Student: The target is the type IV pilus assembly protein PilZ from Desulfovibrionaceae, possibly just one domain of it.

Target sequence: MTCPSESRFDGGERRAHPRLFLKAYGFEHFCVLRLEPEGERHKARLVDISRGGARCRMVEHAKQRIVPPRRVLFESDMVCDNVPLTGISCDVRWTRDGEIGIEFHEPLSVGIAELQRMLSA

Starting antibody Fv, numbered sequentially along each chain: VH: QVQLVESGGGVVQPGRSLRLSCAASGFTFSRYYMHWVRQAPGKGLEWVAVMRLSESMKDYVDSVKGRFTISRDNSKNTLYLQMNRLRAEDTAVYYCARNGDKALIDGRRRRTNELAVWGQGTTVTVSS VL: DIQMTQSPSSLSASVGDRVTITCRASQGIDNELGWYQQKPGKAPKRLIYAASYLDSGVPSRFSGSGSGTEFTLTISSVQPEDFVTYYCLQTYSTTWTFGGGTKVEIK

Here is the predicted structure of the unmutated complex.
């Protein structure tokens, strides 16, 4: 499987991004949400992902609730050709029942088919 | 065949440093999580650290945070544990371990995190 | 941190007995639990992954069950080579925890 090395999506235009639900495909992946500017790490399991955002379930109970909107960096173990999908600027849009919804500032450079392949690798 | 071989153990005084190495063979090293697990004499197993696939994705047991650093060199198929400011309580056999292969679990294919491959261990003794 | 309480810490059995070992997690961990066997002087060996899946080459007398917080390793008819130590391991969180171990001794 070959991963794109450059962004192929350059639109600022709104459009729907299909979501991959990890449980439906049997995928298990961790992610980290790094608060800015503090750098505090919040570890989570990835629940679903699209080119535009992700839903994460917190693994460790945070003592202070994260109040949206909040800027974070998304870090993950999703890897294509040994290049991790990480360091991605996002906003926390909502929190609910130990889950966090994030929106990437820019759509991911990989498409949904590539995301599925990365998650299945 | 899949193999992990630890080295670098020894006897050191408290406050000193050691670096452990784990040479891996028989699998695509860069695609697996790698771990250190230790066992003090006559005691149970204690998980120490994990090195996942990216530099930011590593974690440690609390008792070694700030003193131990896990790292990997994928070009040499080698996992490392840099142990600084060693204490008597760090005395143990240190095992290198690798996570399991992907498997169908409840009808879904996923990475198995349960440690499947183990080295023979290397002994670290910290004594005055 | 997720604590794993393994019981009993030791037990005695005769060859042929049914042996049951329990691990209890301090929070739900789905099925993210492994069982390990360790002979003296040797590295641990995985027996069970994902709570109930038997690893390749492990005798069918070994079985695992449970989900959530309560997990059981069962040896249906213990054999002479089974009188060794057993551990559970939770792999649900990003920092992992072994149970305290169970030494199975010959009666």
């Amino acid at each position: 499987m070959t991963c794109p090395s450059e962004s192929r999506f350059d639109g600022g235009e709104r459009r729907a991004h299909p979501r991959l639900f990890l449980k439906a495909y049997g995928f298990e992946h961790f992610c980290v949400l790094r608060l800015e500017p503090e750098g505090e790490r919040h570890k989570a399991r990835l629940v679903d992902i699209s080119r535009g955002g992700a839903r994460c379930r917190m693994v460790e109970h945070a003592k202070q609730r994260i109040v949206p909107p909040r800027r974070v960096l998304f870090e993950s173990d999703m890897v294509c050709d040994n290049v991790p999908l990480t360091g991605i600027s996002c906003d926390v849009r909502w929190t609910r029942d130990g889950e966090i919804g994030i929106e990437f500032h820019e759509p991911l450079s990989v498409g949904i088919a590539e995301l599925q392949r990365m998650l299945s690798a | 065949q899949v193999q992990l071989v630890e080295s670098g153990g020894g006897v050191v005084q408290p406050g000193r440093s050691l670096r452990l190495s784990c040479a891996a063979s028989g699998f695509t090293f860069s695609r697996y999580y790698m771990h250190w697990v230790r066992q003090a004499p006559g005691k149970g197993l204690e998980w120490v650290a994990v090195m996942r696939l990216s530099e930011s994705m590593k974690d440690y047991v609390d008792s070694v945070k700030g003193r131990f650093t896990i790292s990997r060199d994928n070009s040499k198929n080698t996992l490392y544990l840099q142990m600084n400011r060693l204490r008597a309580e760090d005395t143990a056999v240190y095992y290198c371990a690798r996570n399991g292969d992907k498997a169908l679990i409840d009808g879904r294919r996923r990475r198995t995190n349960e440690l499947a491959v183990w080295g023979q261990g290397t002994t670290v003794t910290v004594s005055s | 941190d997720i604590q794993m309480t393994q019981s009993p810490s030791s037990l005695s059995a005769s060859v042929g007995d049914r042996v049951t070992i329990t691990c209890r997690a301090s929070q739900g961990i789905d099925n993210e639990l492994g069982w390990y066997q360790q002979k003296p002087g040797k590295a641990p060996k995985r027996l069970i992954y994902a709570a109930s899946y038997l690893d390749s080459g492990v005798p069918s007398r070994f079985s695992g069950s449970g989900s959530g917080t309560e997990f059981t390793l069962t040896i249906s008819s213990v054999q002479p080579e089974d009188f060794v130590t057993y551990y559970c391991l939770q792999t649900y969180s990003t920092t992992w925890t072994f149970g305290g171990g169970t030494k199975v001794e010959i009666k």

Tutor: All structures and outcomes here are a model's predictions, plausible but not verified by measurement.

Student: The first trial is H:Arg108Glu in CDR-H3. The arginine lies against target Lys23 and Gly26 and hydrogen-bonds to the Lys23 backbone. What happens?

Tutor: Predicted affinity falls, and the model cannot place the antibody reliably. Glutamate is shorter, reverses the charge and cannot donate that hydrogen bond, any of which might matter.

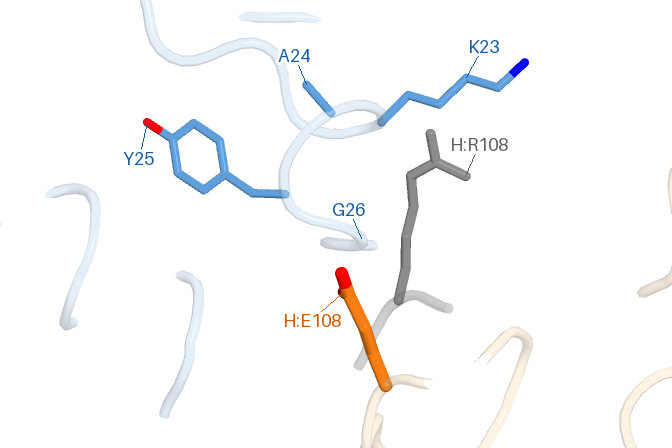
H:Arg108Glu overlaid on the earlier pose near target Lys23 to Gly26, with the old side chain gray, the new one orange and target residues blue. Throughout, dashed lines are the polar contacts of just the one model drawn; a bond that most other predictions lack is treated as absent in the text.

Student: What about H:Leu53Phe in CDR-H2? The leucine touches target Val79, and its backbone hydrogen-bonds to target Asp77.

Tutor: Predicted affinity rises, making this the best design so far. Phenylalanine keeps both interactions and also rests against Asp77. Its broad ring probably covers more of this loop.

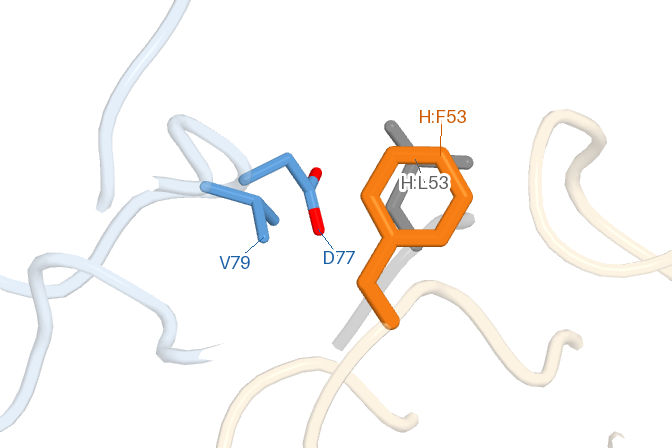
H:Leu53Phe beside target Asp77 and Val79.

Student: Next is H:Met57Phe/L:Glu32Asn. The CDR-H2 methionine nestles among target Phe30, Val32, Glu75, Ser76 and Asp77, while the CDR-L1 glutamate forms a salt bridge with target Arg45.

Tutor: There is a large fall in predicted affinity, with no trustworthy pose. A rigid ring may fit poorly where methionine can bend, and neutral asparagine cannot form a salt bridge. Either could be responsible.

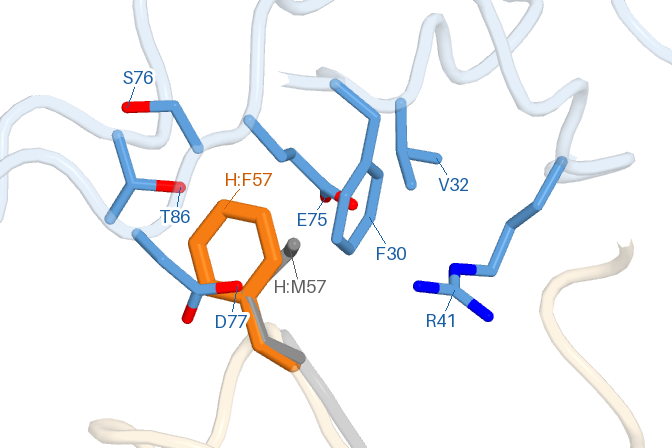
H:Met57Phe overlaid on the earlier pose, among target Phe30, Val32 and Glu75 to Asp77.

Student: And H:Arg109Lys/H:Asn113Glu/L:Thr94Met? In CDR-H3, H:Arg109 pairs backbone to backbone with target Gly26 and Glu28 and bonds to the target Ser120 backbone, while H:Asn113 has no lasting contact. L:Thr94, in CDR-L3, touches target Lys43.

Tutor: Together they raise predicted affinity, and all three carry forward. The lysine keeps the backbone pairing but loses Ser120, and the glutamate grazes target Phe30. The methionine reaches across target Val32, Arg41 and Lys43. That wider packing could explain the gain, though no edit is isolated.

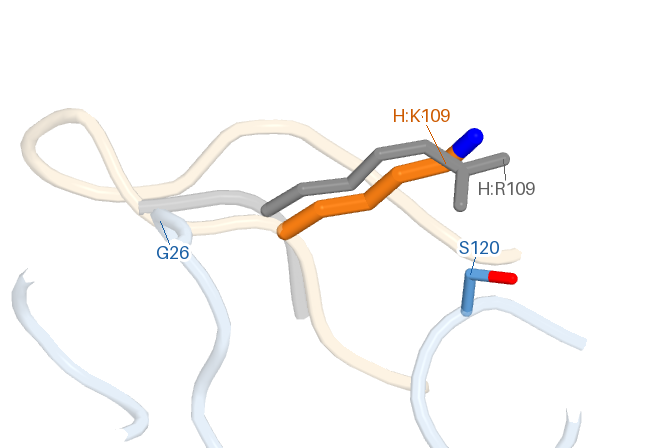
H:Arg109Lys with target Gly26 and Ser120.

Student: What does H:Arg108Gly do? The arginine now lies along target Lys23, Gly26, Phe27 and Glu28, hydrogen-bonding to the Phe27 backbone.

Tutor: Predicted affinity falls. Glycine only brushes Gly26, and a new salt bridge from H:Arg52 to target Asp77 does not compensate. The long side chain seems to supply useful contact, and glycine may also loosen the loop.

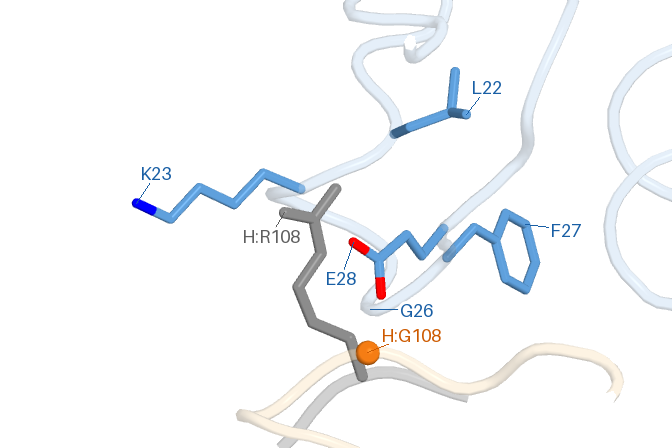
H:Arg108Gly beside target Leu22, Lys23 and Gly26 to Glu28.

Student: How about H:Phe53Ile, where the ring covers target Asp77 and Val79?

Tutor: This lowers predicted affinity. Isoleucine touches Asp77 but misses Val79, and L:Met94 loses target Val32. Since phenylalanine also beats leucine, the ring's size and shape probably matter beyond simple hydrophobicity.

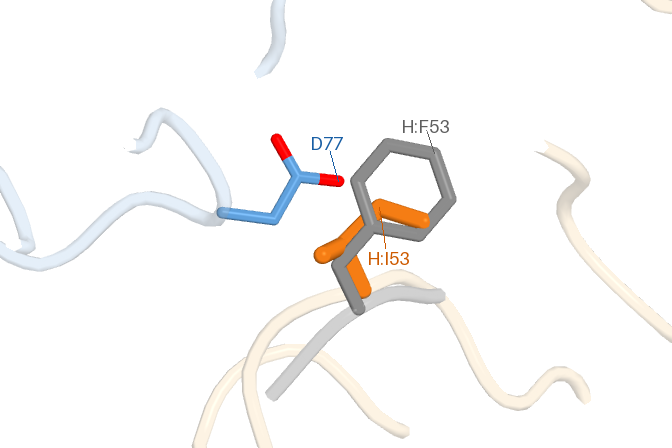
H:Phe53Ile at target Asp77, with the earlier binder overlaid on the new pose.

Student: Then comes L:Glu32Asp/L:Tyr92Asp. The glutamate pairs with target Arg45, close to the like-charged target Glu28. The CDR-L3 tyrosine rests on target Val59, bonds to that residue's backbone, and uses its own backbone to bond to target Lys43.

Tutor: Predicted affinity falls. L:Asp32 keeps the salt bridge, and L:Asp92 keeps the Lys43 bond and adds one to target His61. But the Val59 contact disappears, along with several made by CDR-H2. Losing the aromatic packing is a plausible cause, though the shorter acid at L:32 may contribute.

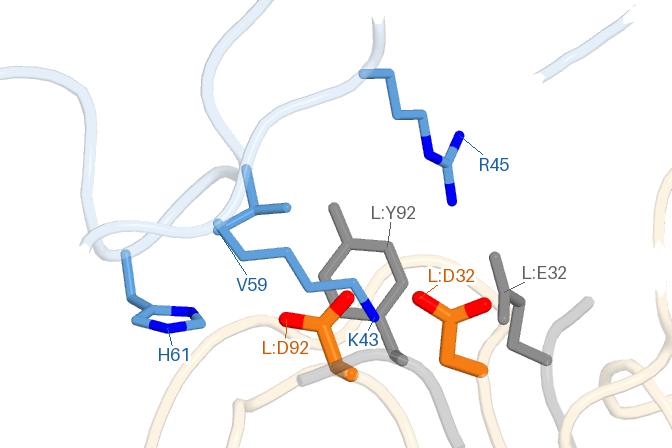
L:Tyr92Asp and L:Glu32Asp with target Lys43, Arg45, Val59 and His61.

Student: What about H:Phe53Gln/H:Ser56His/H:Met57Tyr, all in CDR-H2? The phenylalanine covers target Asp77 and Val79, and the serine bonds to target Thr86 and, through its backbone, Arg34 and Arg41. The methionine contacts target Phe30, Val32, Glu75 and Ser76.

Tutor: Predicted affinity falls steeply. Glutamine scarcely reaches Asp77, histidine just skims Arg41, and tyrosine keeps only Glu75. A new salt bridge from L:Asp30 to target Arg57 does not rescue it. The loop appears to lose its close fit, but the blame cannot be divided.

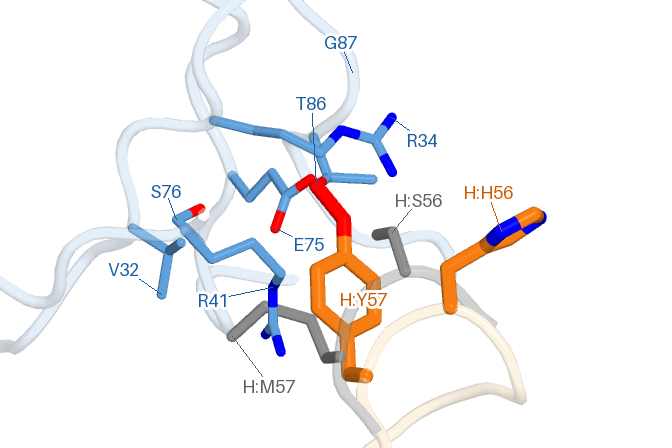
H:Met57Tyr and H:Ser56His near target Val32, Arg34, Arg41, Glu75, Ser76 and Thr86.

Student: And H:Arg108Ser/L:Met94Thr? The arginine runs along target Lys23 and Gly26 to Glu28, and the methionine spans target Val32, Arg41 and Lys43.

Tutor: The fall in predicted affinity is large. Serine holds no stable contact, and threonine only grazes the methionine's partners. The antibody shifts, losing packing at target Asp77 and Val79. Shortening both side chains probably removes support from two separate patches.

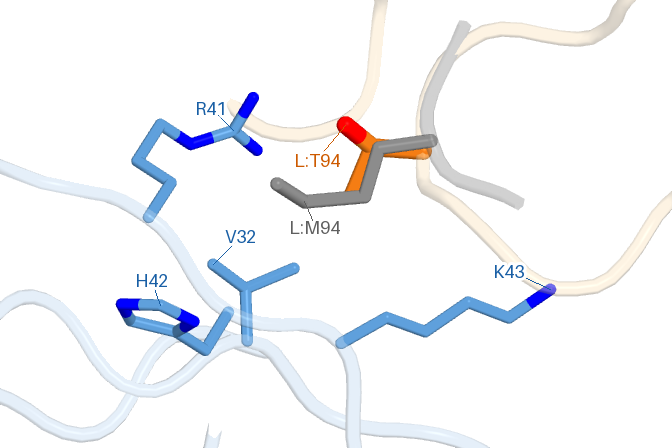
L:Met94Thr beside target Val32 and Arg41 to Lys43.

Student: Suppose those edits come with another, as H:Met57Phe/H:Arg108Ser/L:Met94Thr. H:Met57 sits against target Phe30, Val32, Glu75 and Ser76.

Tutor: Again predicted affinity falls far below that of the best design so far, and now no dependable pose emerges. The other two edits still allow a pose on their own, which suggests that a ring at H:57 adds to the disruption.

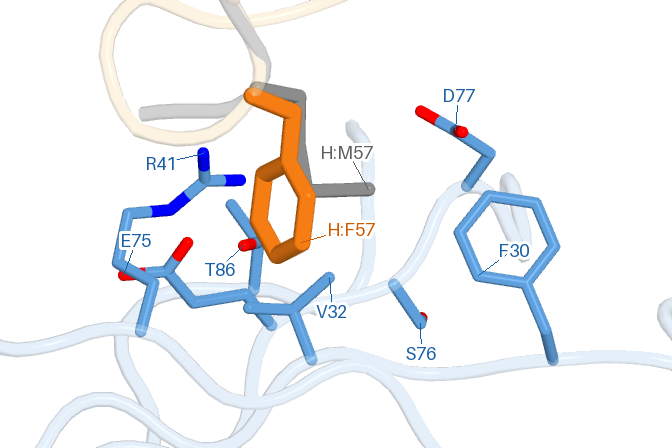
H:Met57Phe overlaid on the earlier pose, near target Phe30, Val32, Arg41 and Glu75 to Asp77.

Student: How does H:Lys58Tyr/L:Glu32Asp fare? The CDR-H2 lysine's backbone bonds to target Arg41, and the glutamate pairs with target Arg45 near Glu28.

Tutor: Predicted affinity falls sharply, although both interactions survive and the tyrosine adds packing on Arg41. Elsewhere, H:Asp59 loses its salt bridge to Arg41, and H:Arg108 loses target Lys23 and its bond to the target Phe27 backbone. These indirect losses may contribute, but the contacts do not clearly explain so large a fall.

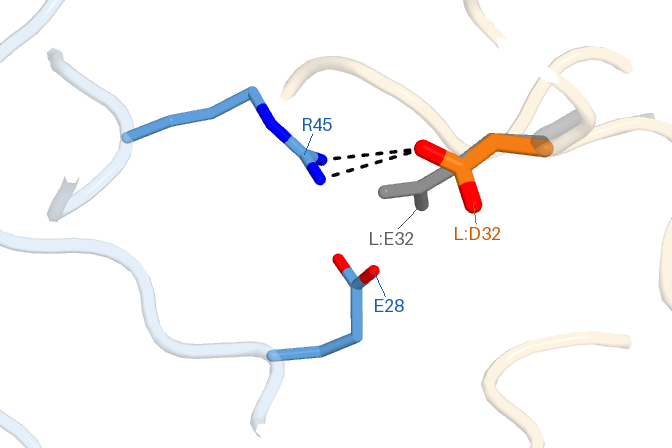
L:Glu32Asp with target Glu28 and Arg45, the earlier binder overlaid on the new pose.

Student: What of H:Tyr33Phe/H:Asp59Glu? The CDR-H1 tyrosine touches and hydrogen-bonds to target Asp77, and the CDR-H2 aspartate forms a salt bridge with target Arg41.

Tutor: Predicted affinity stays about level, and neither edit is kept. Phenylalanine still touches Asp77, and glutamate still pairs with Arg41. The hydroxyl's bond may be dispensable, or offset by the salt bridge H:Arg52 gains with Asp77.

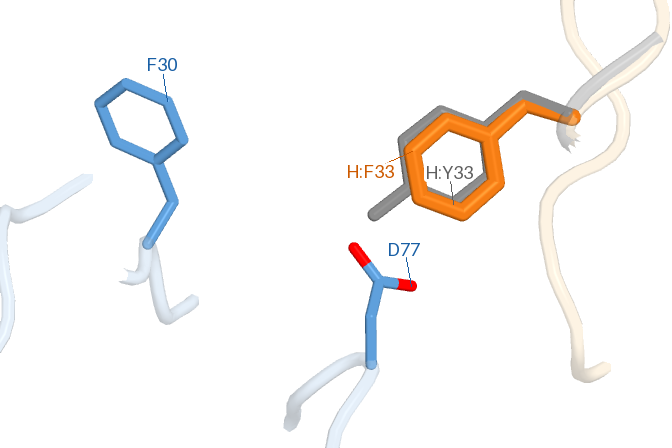
H:Tyr33Phe near target Phe30 and Asp77.

Student: Next is L:Thr91Ile/L:Ser93Leu in CDR-L3. Both original residues lightly touch target Lys43, and the serine also brushes target Glu60.

Tutor: They bring a steep fall in predicted affinity, and the antibody's placement becomes uncertain. Such faint contacts explain little. Bulkier nonpolar side chains might crowd this charged surface or reshape the loop.

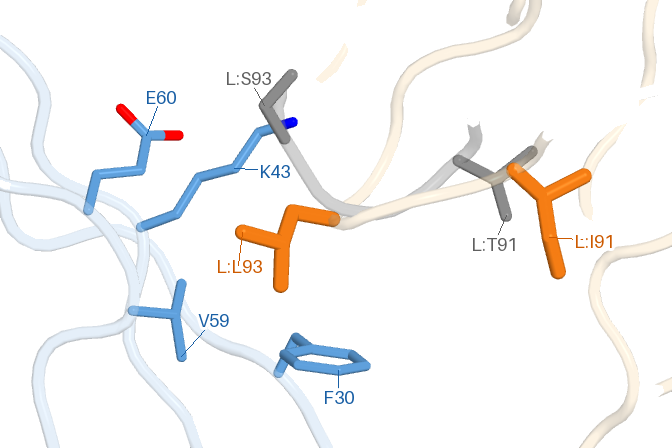
L:Ser93Leu and L:Thr91Ile near target Phe30, Lys43, Val59 and Glu60.

Student: And H:Arg108Lys/L:Trp96Asp? The arginine contacts target Lys23 and Gly26 to Glu28, while the CDR-L3 tryptophan has no consistent target contact.

Tutor: Predicted affinity rises, and both edits join the best design so far. The lysine settles against target Ala24, Tyr25 and Gly26, bonding to the Ala24 backbone. The aspartate stays off the target. H:Arg52 gains a salt bridge to target Asp77, while H:Tyr33 loses its hydrogen bond there. Unlike glutamate, glycine or serine, lysine preserves length and positive charge, which probably suits this site. Still, the gain could come indirectly from L:Asp96.

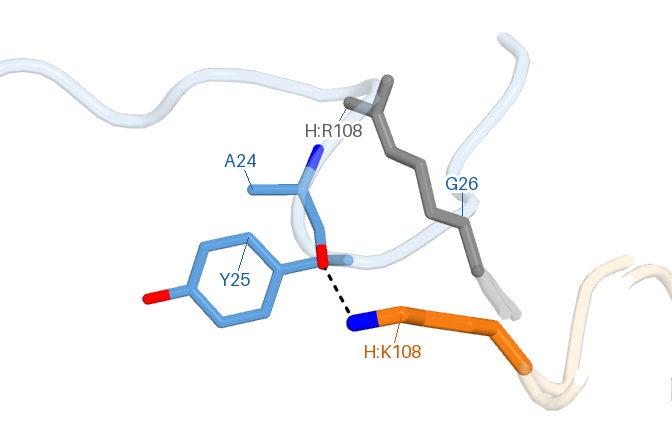
H:Arg108Lys beside target Ala24, Tyr25 and Gly26, with the earlier binder overlaid on the new pose.

Student: What about H:Arg111Phe/L:Ser93Met/L:Met94Phe? The CDR-H3 arginine bonds to the target Ala121 backbone, the serine touches target Val59, and the methionine lies on target Phe30, Val32 and Lys43.

Tutor: Predicted affinity falls, so these are dropped. H:Phe111 trades its bond for packing on target Phe27, L:Met93 adds target Lys43 and Glu60, and L:Phe94 adds target Arg41. Yet the pose shifts, pulling H:Tyr33 and H:Arg52 off target Asp77. The added bulk may gain local contact at the expense of the overall fit.

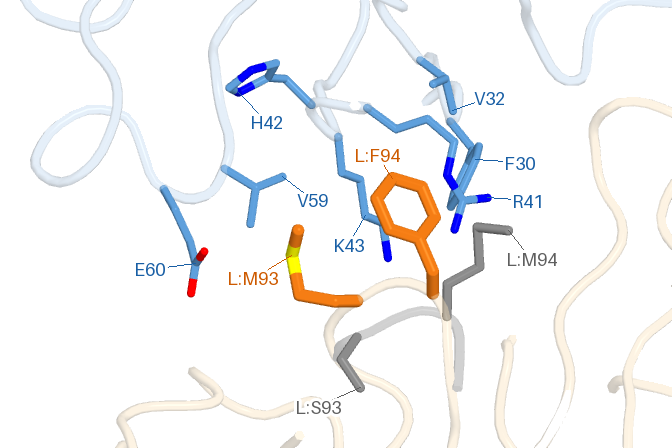
L:Met94Phe and L:Ser93Met among target Phe30, Val32, Arg41, Lys43, Val59 and Glu60.

Student: Which design is best overall?

Tutor: The one carrying H:Leu53Phe/H:Arg108Lys/H:Arg109Lys/H:Asn113Glu/L:Thr94Met/L:Trp96Asp. Its predicted affinity is far above the start's, and its interface is confidently modelled.

Final sequences: VH: QVQLVESGGGVVQPGRSLRLSCAASGFTFSRYYMHWVRQAPGKGLEWVAVMRFSESMKDYVDSVKGRFTISRDNSKNTLYLQMNRLRAEDTAVYYCARNGDKALIDGKKRRTEELAVWGQGTTVTVSS VL: DIQMTQSPSSLSASVGDRVTITCRASQGIDNELGWYQQKPGKAPKRLIYAASYLDSGVPSRFSGSGSGTEFTLTISSVQPEDFVTYYCLQTYSMTDTFGGGTKVEIK

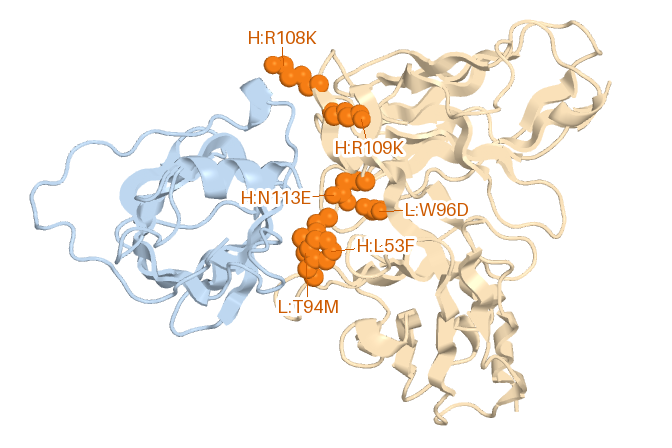
The whole final complex, with the target pale blue, the binder pale orange and side chains that differ from the start as orange spheres.

Student: So what does this target want from a binder?

Tutor: The predictions favor an aromatic ring at H:53 over target Asp77 and Val79, and a long, positive side chain at H:108 along the target stretch around Gly26. Those positions have single-edit evidence. Combined edits point to flexible methionines at H:57 and L:94 against target Phe30 and Val32, a small serine at H:56, and tyrosine at L:92 against target Val59.

In the favored design, charges pair up around this packing: H:Asp59 with target Arg41 and Lys43, L:Glu32 with target Arg45, and H:Arg52 with target Asp77. The predictions argue against an acidic or tiny residue at H:108 and, less conclusively, against rings at H:57, replacing L:Glu32, and added bulk at L:91 and L:93.